The target was a CHRD domain-containing protein from Terriglobia, or possibly one domain of it.

Target sequence: MNKTKWEMACLRFAAALMLGLGVGWFGLPSLAQGGDTYKTRLSALPADAKTRPDLAGTGTVTATLSGTKLTVNGTFEGLKTNAVSAKLQNGIVAGVRGPAFADLTITKAMSGTITGSADLNPQQLQNLKKGGIYVQIYTEKPTDGTLWGWLQH

Starting minibinder sequence: QDEYYYRRKYRLYRLMYEYETFEKKKGSKAQAKEILKLLEEILADDPSLAEPYAEIREKLKKAA

Predicted starting complex, target first:
């Protein structure tokens, strides 16, 4: 059940302009862009006998595209070992993994946040629109990736 | 609606992970047949996926 209705992060700058500025109520820039927003749940990679004991966790990621810049925010929880890194990765097609192209900042713990941004080249931008860009979290075990999520518009 | 969309994408992505493993480890004919069967079920449920996954489907047909 994903009811993460994007929150209308209202422009909050208008109030600070009250004294002597004159146009503080203009407050127009929409901070919510449904057409430019990509979302995914983070879930464990498929398990095998070796990885199953260490694969656990969930999360969510929202990525906002502005021009060619993709800005990522997310949370995760329930890992069995600490997060080590998180990356944006360029899939071959949605579901088939490909090379990493950007590092994201992640809380190095079993739960926390993911933040970061990347400027997309034309191929990555097209691939994002086709659902071929994903976020992957790496943990202490297993080392080849633990959670993934394919960004969907 | 979001749950329906998520459930279909989740199955597809897990299947494609199995395909990735099949490719990297030179999987068996039996594995190719299994992956192909499940892929065709997903494509039947959502014809819009036929074009993006056509190449993978053909590779699996040849391997099966």
């Amino acid at each position: 059940m994903n009811k993460t209705k994007w929150e209308m992060a209202c422009l909050r700058f208008a109030a600070a302009l009250m004294l002597g500025l004159g146009v503080g109520w203009f407050g127009l820039p929409s901070l919510a862009q449904g057409g430019d927003t990509y979302k995914t749940r983070l879930s464990a990679l498929p398990a095998d006998a070796k990885t199953r004991p260490d694969l656990a966790g969930t999360g969510t990621v929202t990525a906002t595209l502005s021009g060619t810049k993709l800005t990522v925010n997310g949370t995760f929880e329930g890992l069995k070992t600490n997060a080590v890194s998180a990356k944006l990765q360029n899939g071959i097609v949605a579901g088939v993994r490909g090379p990493a192209f950007a590092d994201l900042t992640i809380t190095k713990a079993m739960s926390g946040t993911i933040t970061g941004s990347a400027d997309l080249n034309p191929q990555q931008l097209q691939n994002l629109k086709k659902g071929g860009i994903y976020v992957q979290i790496y943990t202490e075990k297993p080392t080849d990736g633990t959670l993934w999520g394919w960004l969907q518009h | 609606q979001d749950e329906y969309y998520y459930r279909r994408k989740y199955r597809l992505y897990r299947l494609m992970y199995e395909y990735e493993t099949f490719e990297k480890k030179k999987g068996s004919k039996a594995q190719a047949k299994e992956i192909l069967k499940l892929l065709e079920e997903i494509l039947a449920d959502d014809p819009s996926l036929a074009e993006p996954y056509a190449e993978i489907r053909e590779k699996l047909k040849k391997a099966a």

All structures and binding outcomes were predicted computationally, and none was measured in an assay.

The first candidate carried p.Glu3Arg and p.Pro52Arg. Glu3, in the binder's first helix, had no stable target contact, and loop residue Pro52 grazed target Val93. With both installed, the binder was predicted to be about equivalent, and the starting design remained the parent sequence. Arg3 found no steady partner, while Arg52 packed against Val93 and hydrogen-bonded to the backbone of target Lys130, with no evident net benefit.

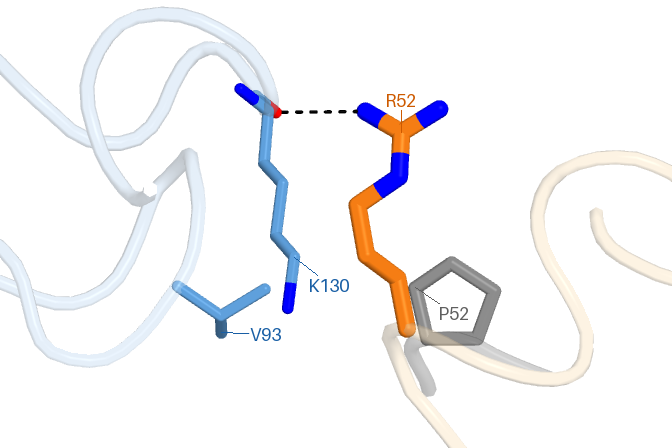
Close-up of p.Pro52Arg, with the old side chain in gray, the new one in orange, and target Val93 and Lys130 in blue. In every panel, a dashed line is a polar contact in that particular model; the discussion ignores those that don't recur across predictions.

The substitutions p.Tyr10Phe and p.Arg14Met also fell in the first helix, where Tyr10 had no steady target contact and Arg14 brushed target Pro46. On this prediction, the pair would make binding much weaker. Met14 packed on Pro46 and Phe10 remained unengaged, but the binder shifted position. These contacts did not explain the loss.

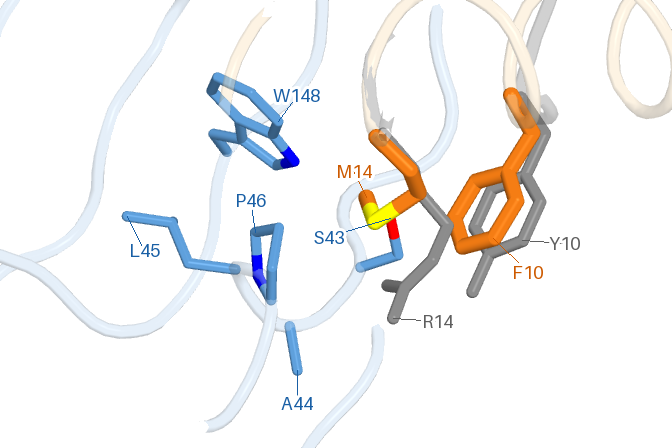
p.Arg14Met and p.Tyr10Phe with target Ser43, Leu45, Pro46 and Trp148.

Next came p.Tyr13Phe and p.Tyr19Phe. Binder Tyr13 lay against target Ala94, Gly95 and Trp150 and hydrogen-bonded to Gln152, while Tyr19 only skimmed target Val96. The predicted outcome for engagement of the target was a large loss, and the binder could not be placed reliably. Both rings had lost a hydroxyl; the more extensively engaged position 13 was the likelier, though unproven, source.

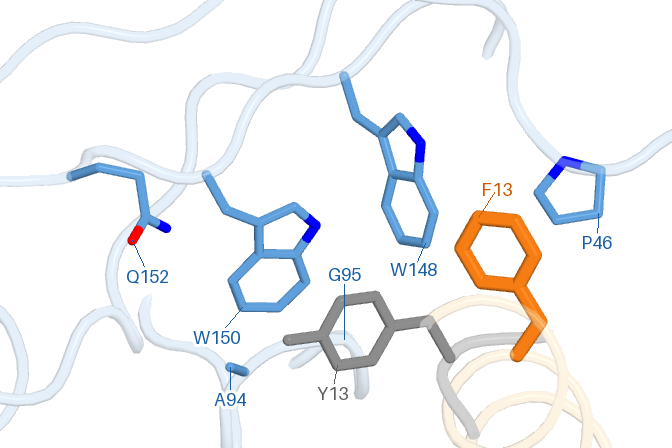
p.Tyr13Phe with target Ala94, Gly95, Trp150 and Gln152.

Another candidate combined p.Arg14Ile with p.Met16Ile. Binder Arg14 lightly touched target Pro46, and Met16 rested on the target loop at Gly95 and Val96. In this binder, the substitutions sharply reduced predicted binding and left no dependable pose. Isoleucine branches close to the backbone and may have fitted the loop less well than flexible methionine.

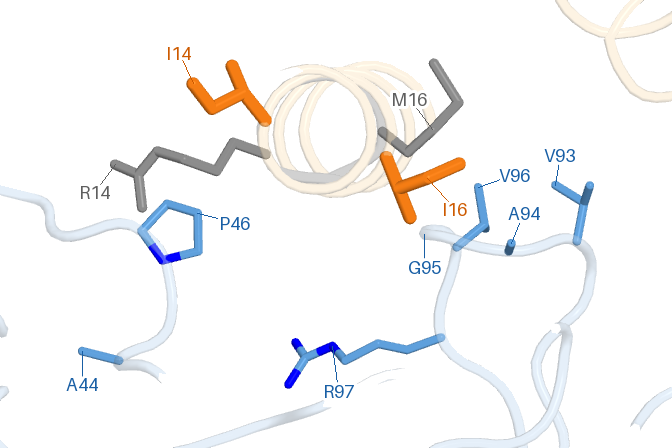
p.Met16Ile and p.Arg14Ile overlaid on the parent pose, with target Pro46, Gly95 and Val96.

The substitutions p.Tyr17Phe and p.Glu20Asp were made together. Binder Tyr17 packed on target Leu45, Pro46 and Trp148, while Glu20 lay against target Arg97, forming a salt bridge and a hydrogen bond to its backbone. The change helped predicted binding, and this candidate became the parent sequence. Phe17 kept the same nonpolar partners. Asp20 gave up the Arg97 contacts and packed on target Val96, and binder Lys24 no longer sat near the like-charged Arg97. Reduced repulsion or a less polar ring may have outweighed the lost bonds.

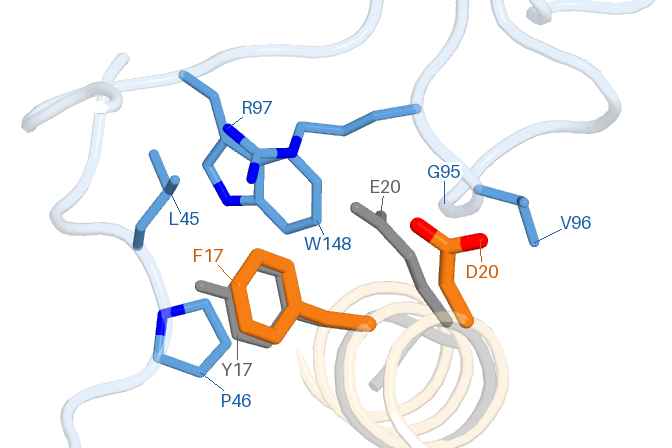
p.Tyr17Phe and p.Glu20Asp with target Leu45, Pro46, Val96, Arg97 and Trp148.

This parent sequence received p.Tyr10Asn and p.Phe17Trp. Binder Tyr10 now grazed target Ser43, and Phe17 covered target Leu45, Pro46 and Trp148. With these installed, the binder was predicted to be far inferior, and its placement was uncertain. One ring had been removed and another enlarged, and their effects could not be separated.

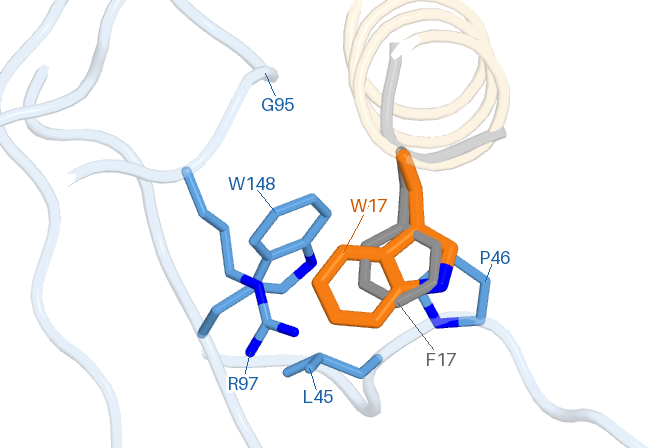
p.Phe17Trp overlaid on the parent pose, with target Leu45, Pro46 and Trp148.

The following candidate carried p.Met16Gln and p.Tyr53Trp. Binder Met16 contacted target Gly95 and Val96, while loop residue Tyr53 packed on target Val93 and hydrogen-bonded to the Ala94 backbone. On this prediction, binding would be much weaker, with no well-defined complex. A polar amide probably suited the nonpolar loop poorly, and tryptophan could not be expected to reproduce the geometry of tyrosine's hydrogen bond.

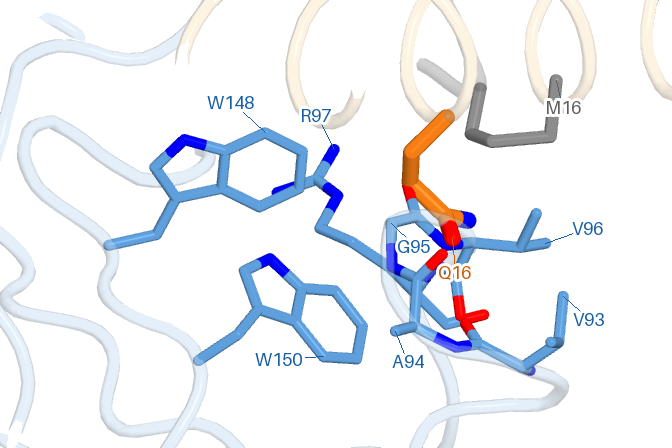
p.Met16Gln overlaid on the parent pose, with target Gly95, Val96 and Arg97.

The pair p.Tyr10Lys and p.Tyr53Met replaced the binder tyrosines that skimmed target Ser43 and held target Val93 and Ala94, respectively. The computed outcome for engagement was a large loss. Lys10 still grazed Ser43, but the binder moved: its Met53 and Leu12 packed on target Phe13, its Lys9 met target Leu21, and its Tyr13 hydrogen-bonded to the backbone of target Gly131. These contacts apparently could not replace the original loop anchor.

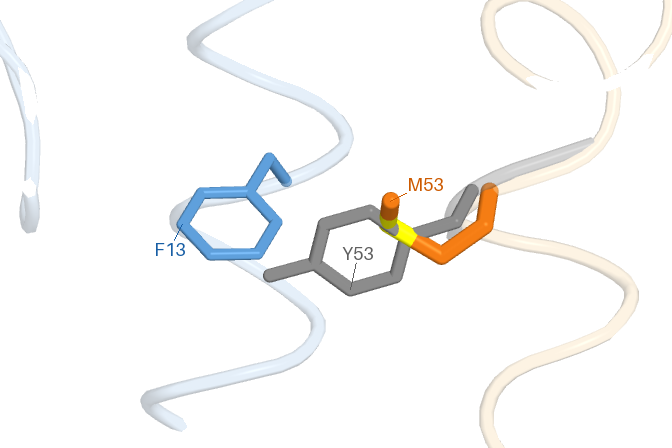
p.Tyr53Met with target Phe13, the earlier binder overlaid on the new pose.

Next, p.Tyr10Gly was paired with p.Tyr13Lys. Binder Tyr10 lay at the edge of target Ser43, and Tyr13 engaged target Ala94, Gly95, Trp150 and Gln152. In this binder, the pair greatly reduced predicted binding, and no reliable arrangement emerged. Glycine tends to destabilize helices, and lysine probably offered a poor substitute for a flat ring on a largely nonpolar surface.

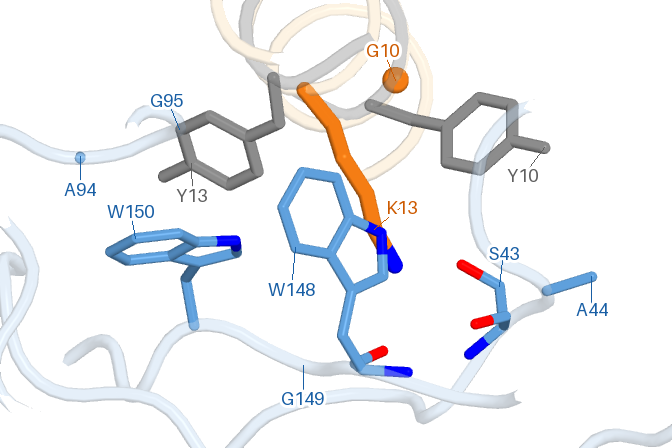
p.Tyr13Lys and p.Tyr10Gly overlaid on the parent pose, with target Ser43, Ala94, Gly95 and Trp150.

A further candidate contained p.Tyr6Gln and p.Phe17Ile. Binder Tyr6 packed on Arg41 and hydrogen-bonded to Ser43, both in a target strand, while Phe17 occupied the patch formed by target Leu45, Pro46 and Trp148. The change badly hurt predicted binding and left the pose unresolved. Both replacements lacked an aromatic face, so lost packing at either site could have been responsible.

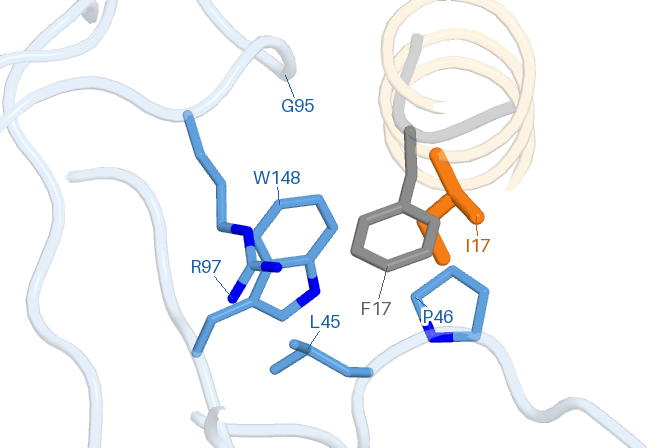
p.Phe17Ile overlaid on the parent pose, with target Leu45, Pro46 and Trp148.

The substitutions p.Tyr13Leu and p.Phe17Tyr altered neighbouring helical turns, the first facing target Ala94, Gly95, Trp150 and Gln152, the second Leu45, Pro46 and Trp148. With both installed, the binder was expected to be much inferior, and it could not be positioned with confidence. Tyr17 had been accommodated in the starting design, so suspicion fell mainly on the smaller, nonaromatic Leu13.

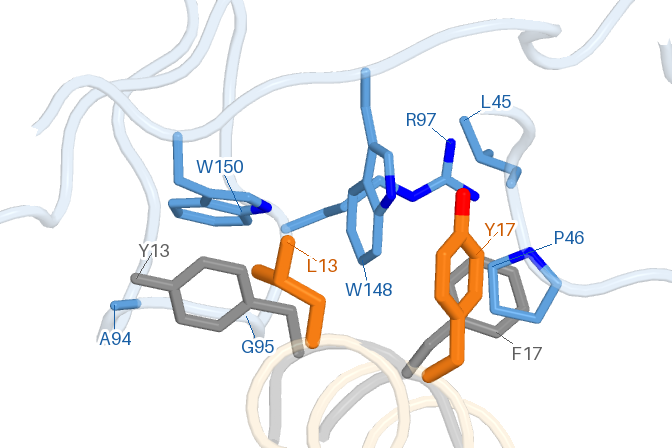
p.Phe17Tyr and p.Tyr13Leu overlaid on the parent pose, with target Pro46, Ala94, Trp148 and Trp150.

Then p.Arg14Asn was combined with p.Phe17Trp. Binder Arg14 packed on target Pro46 in this parent sequence, and Phe17 on Leu45, Pro46 and Trp148. On this prediction, the pair would make binding stronger, and both were carried forward. Trp17 retained those partners and also reached target Arg97, whereas Asn14 only brushed Pro46 and binder Tyr13 lost its hydrogen bond to target Gln152. The broader ring plausibly covered the patch better. Its earlier result alongside Asn10 suggested either that losing Tyr10 was costly or that Trp17 needed a smaller neighbour at position 14.

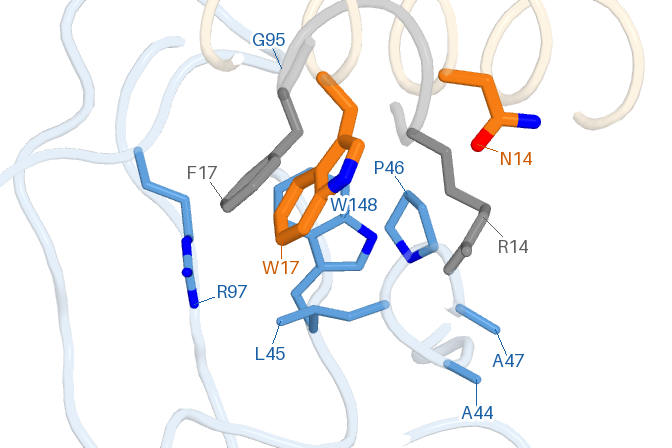
p.Phe17Trp and p.Arg14Asn with target Leu45, Pro46, Arg97 and Trp148.

Into this parent sequence went p.Trp17Arg and p.Tyr19Asn. Binder Trp17 spanned target Leu45, Pro46, Arg97 and Trp148, while Tyr19 made slight contact with target Val96. The predicted outcome for engagement was a severe loss, without a trustworthy pose. Arginine probably sacrificed aromatic packing while bringing a positive charge close to Arg97.

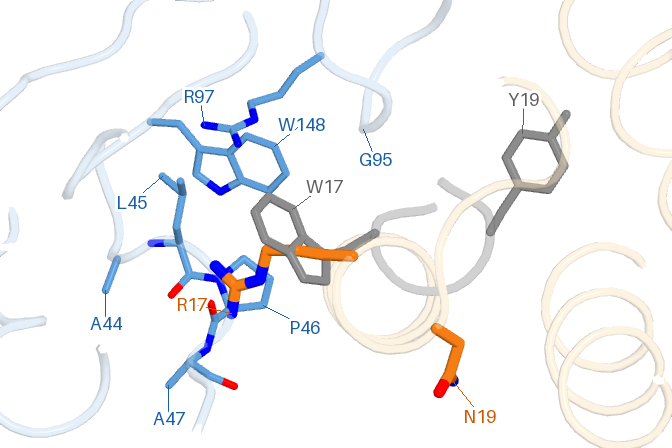
p.Trp17Arg and p.Tyr19Asn overlaid on the parent pose, with target Leu45, Pro46, Arg97 and Trp148.

The next candidate carried p.Lys9Arg and p.Pro52Ile, at binder residues that grazed target Gln152 and Val93, respectively. In this binder, the pair did not appreciably alter predicted binding, and neither was kept. Arg9 hydrogen-bonded to Gln152 and Ile52 packed on Val93, but the pose shifted and binder Tyr10 lost its packing on target Ser43. The gains and losses may have cancelled.

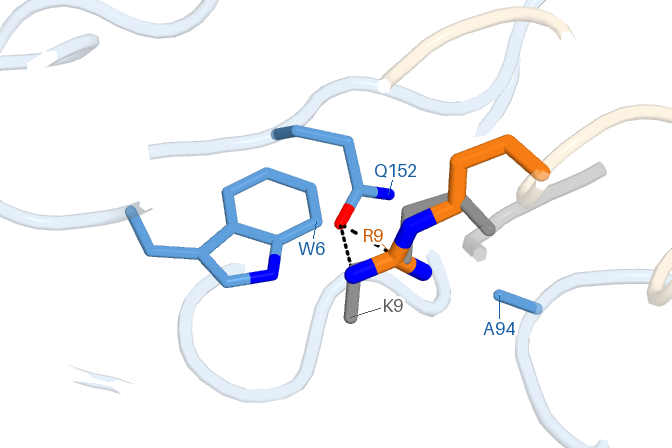
p.Lys9Arg with target Trp6, Ala94 and Gln152.

The substitutions p.Glu3Asp and p.Met16Gly followed. Binder Glu3 now formed a salt bridge with target Arg41, and Met16 still lay on target Gly95 and Val96. The change hurt predicted binding considerably. Asp3 had no steady contact, and Gly16 scarcely touched the loop. Binder Trp17 gained a backbone hydrogen bond to Gly95 and Tyr19 packed on Val96, but Tyr13 lost Gly95 and Asp20 lost Val96. The rearrangement probably compensated poorly for the missing methionine and salt bridge.

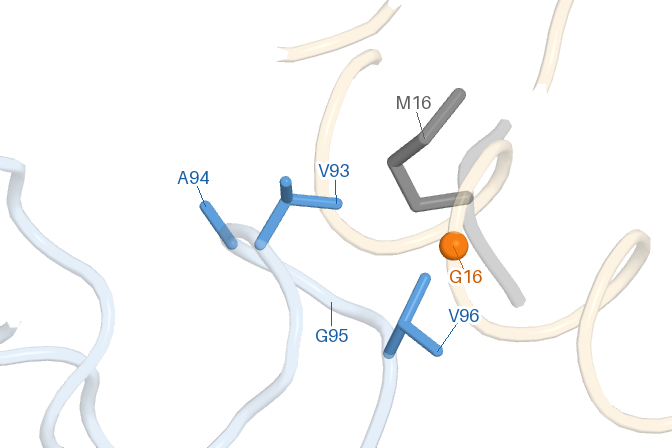
p.Met16Gly with target Val93, Ala94, Gly95 and Val96.

Another candidate joined p.Lys9Glu to p.Tyr53Phe. Binder Lys9 skimmed target Gln152, and Tyr53 packed on target Val93 while bonding to the Ala94 backbone. With these installed, the binder was predicted to be markedly inferior, with no settled pose. Phenylalanine kept the ring but lacked the hydroxyl, suggesting that the hydrogen bond mattered, although the charge reversal at position 9 could also have contributed.

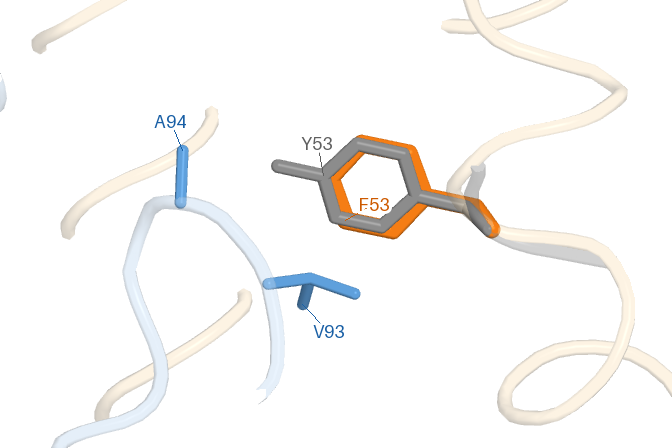
p.Tyr53Phe overlaid on the parent pose, with target Val93 and Ala94.

The pair p.Lys9Met and p.Trp17Glu replaced the binder's light contact with target Gln152 and its ring against target Leu45, Pro46, Arg97 and Trp148. On this prediction, binding would be far weaker, and the complex was poorly defined. Although glutamate could in principle pair with Arg97, the patch appeared to need an aromatic surface more than a complementary charge.

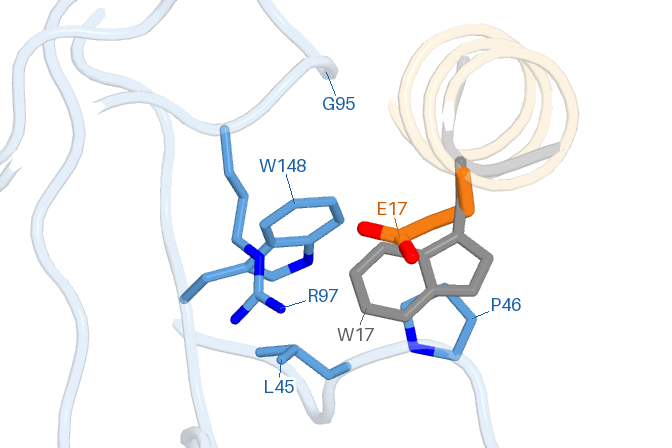
p.Trp17Glu overlaid on the parent pose, with target Leu45, Pro46, Arg97 and Trp148.

Next, p.Glu3Asp was tested with p.Tyr53Ala. Binder Glu3 paired with target Arg41, and Tyr53 held target Val93 and Ala94. The modelled outcome for engagement was a large loss, with no credible placement. Alanine could supply neither the ring nor the hydroxyl, and the shorter aspartate may have fallen short of Arg41.

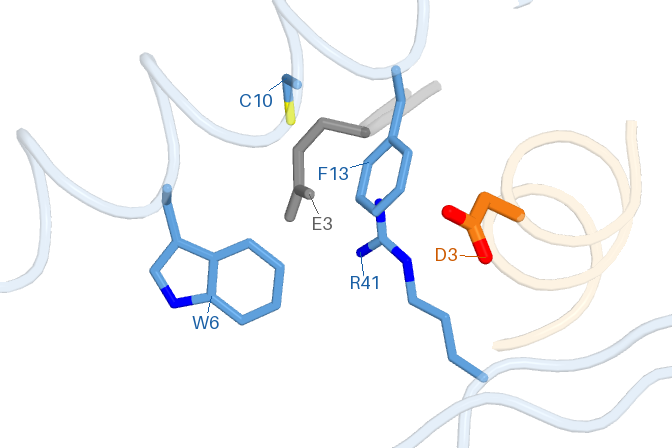
p.Glu3Asp overlaid on the parent pose, with target Trp6, Cys10, Phe13 and Arg41.

The substitutions p.Tyr13Trp and p.Glu18Arg were introduced together. Binder Tyr13 packed on target Ala94, Gly95 and Trp150, while Glu18 had no stable target contact. In this binder, the pair boosted predicted binding, and both were retained. Trp13 kept the earlier partners and extended to target Trp148 and Gln152. Binder Lys9 gained a hydrogen bond to Gln152, Asn14 packed on target Pro46, and Tyr19 on target Val96. Since Arg18 remained unengaged, the larger ring was the likelier cause, though it was not tested alone.

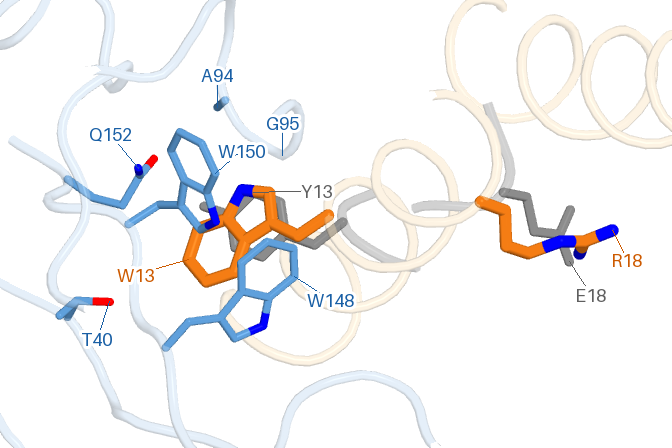
p.Tyr13Trp and p.Glu18Arg with target Ala94, Gly95, Trp148, Trp150 and Gln152.

This candidate was the best overall, with a confidently modelled interface and far better predicted binding than the starting design. It carried p.Tyr13Trp, p.Arg14Asn, p.Tyr17Trp, p.Glu18Arg and p.Glu20Asp.

Final sequence: QDEYYYRRKYRLWNLMWRYDTFEKKKGSKAQAKEILKLLEEILADDPSLAEPYAEIREKLKKAA

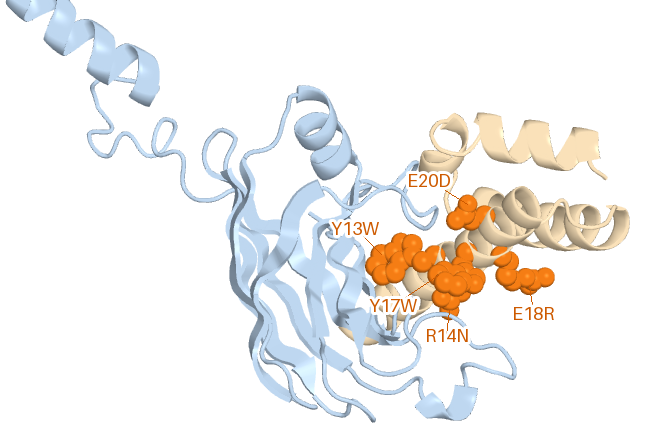
The whole final complex, with the target in pale blue, the binder in pale orange, and side chains differing from the start as orange spheres.

Because substitutions were always paired, preferences at single positions remained inferences. The predictions chiefly favored large aromatic side chains on one face of the binder's first helix: tryptophan at 13, against target Ala94, Gly95, Trp148, Trp150 and Gln152, and tryptophan at 17, against Leu45, Pro46, Arg97 and Trp148. They also favored flexible, nonpolar Met16 on target Gly95 and Val96, and Tyr53 for its packing on Val93 and hydrogen bond to the Ala94 backbone. Binder Tyr6 and Tyr10, over the target strand from Thr40 to Ser43, were best retained, as was Tyr19 beside Val96.

Around this core, the favored design placed small Asn14 beside target Pro46 and acidic residues opposite the target's arginines. Binder Asp2 and Glu3 paired with Arg41, and Asp20 formed a salt bridge with Arg97 in the final model, although binder Lys24 was again close to that like charge. Lysine or arginine at binder position 9 could bond to target Gln152, while extra contacts from position 52 brought no evident gain. The predictions argued against aliphatic or charged residues at binder positions 13 and 17, branched, polar or absent side chains at 16, and any tested replacement of Tyr10 or Tyr53.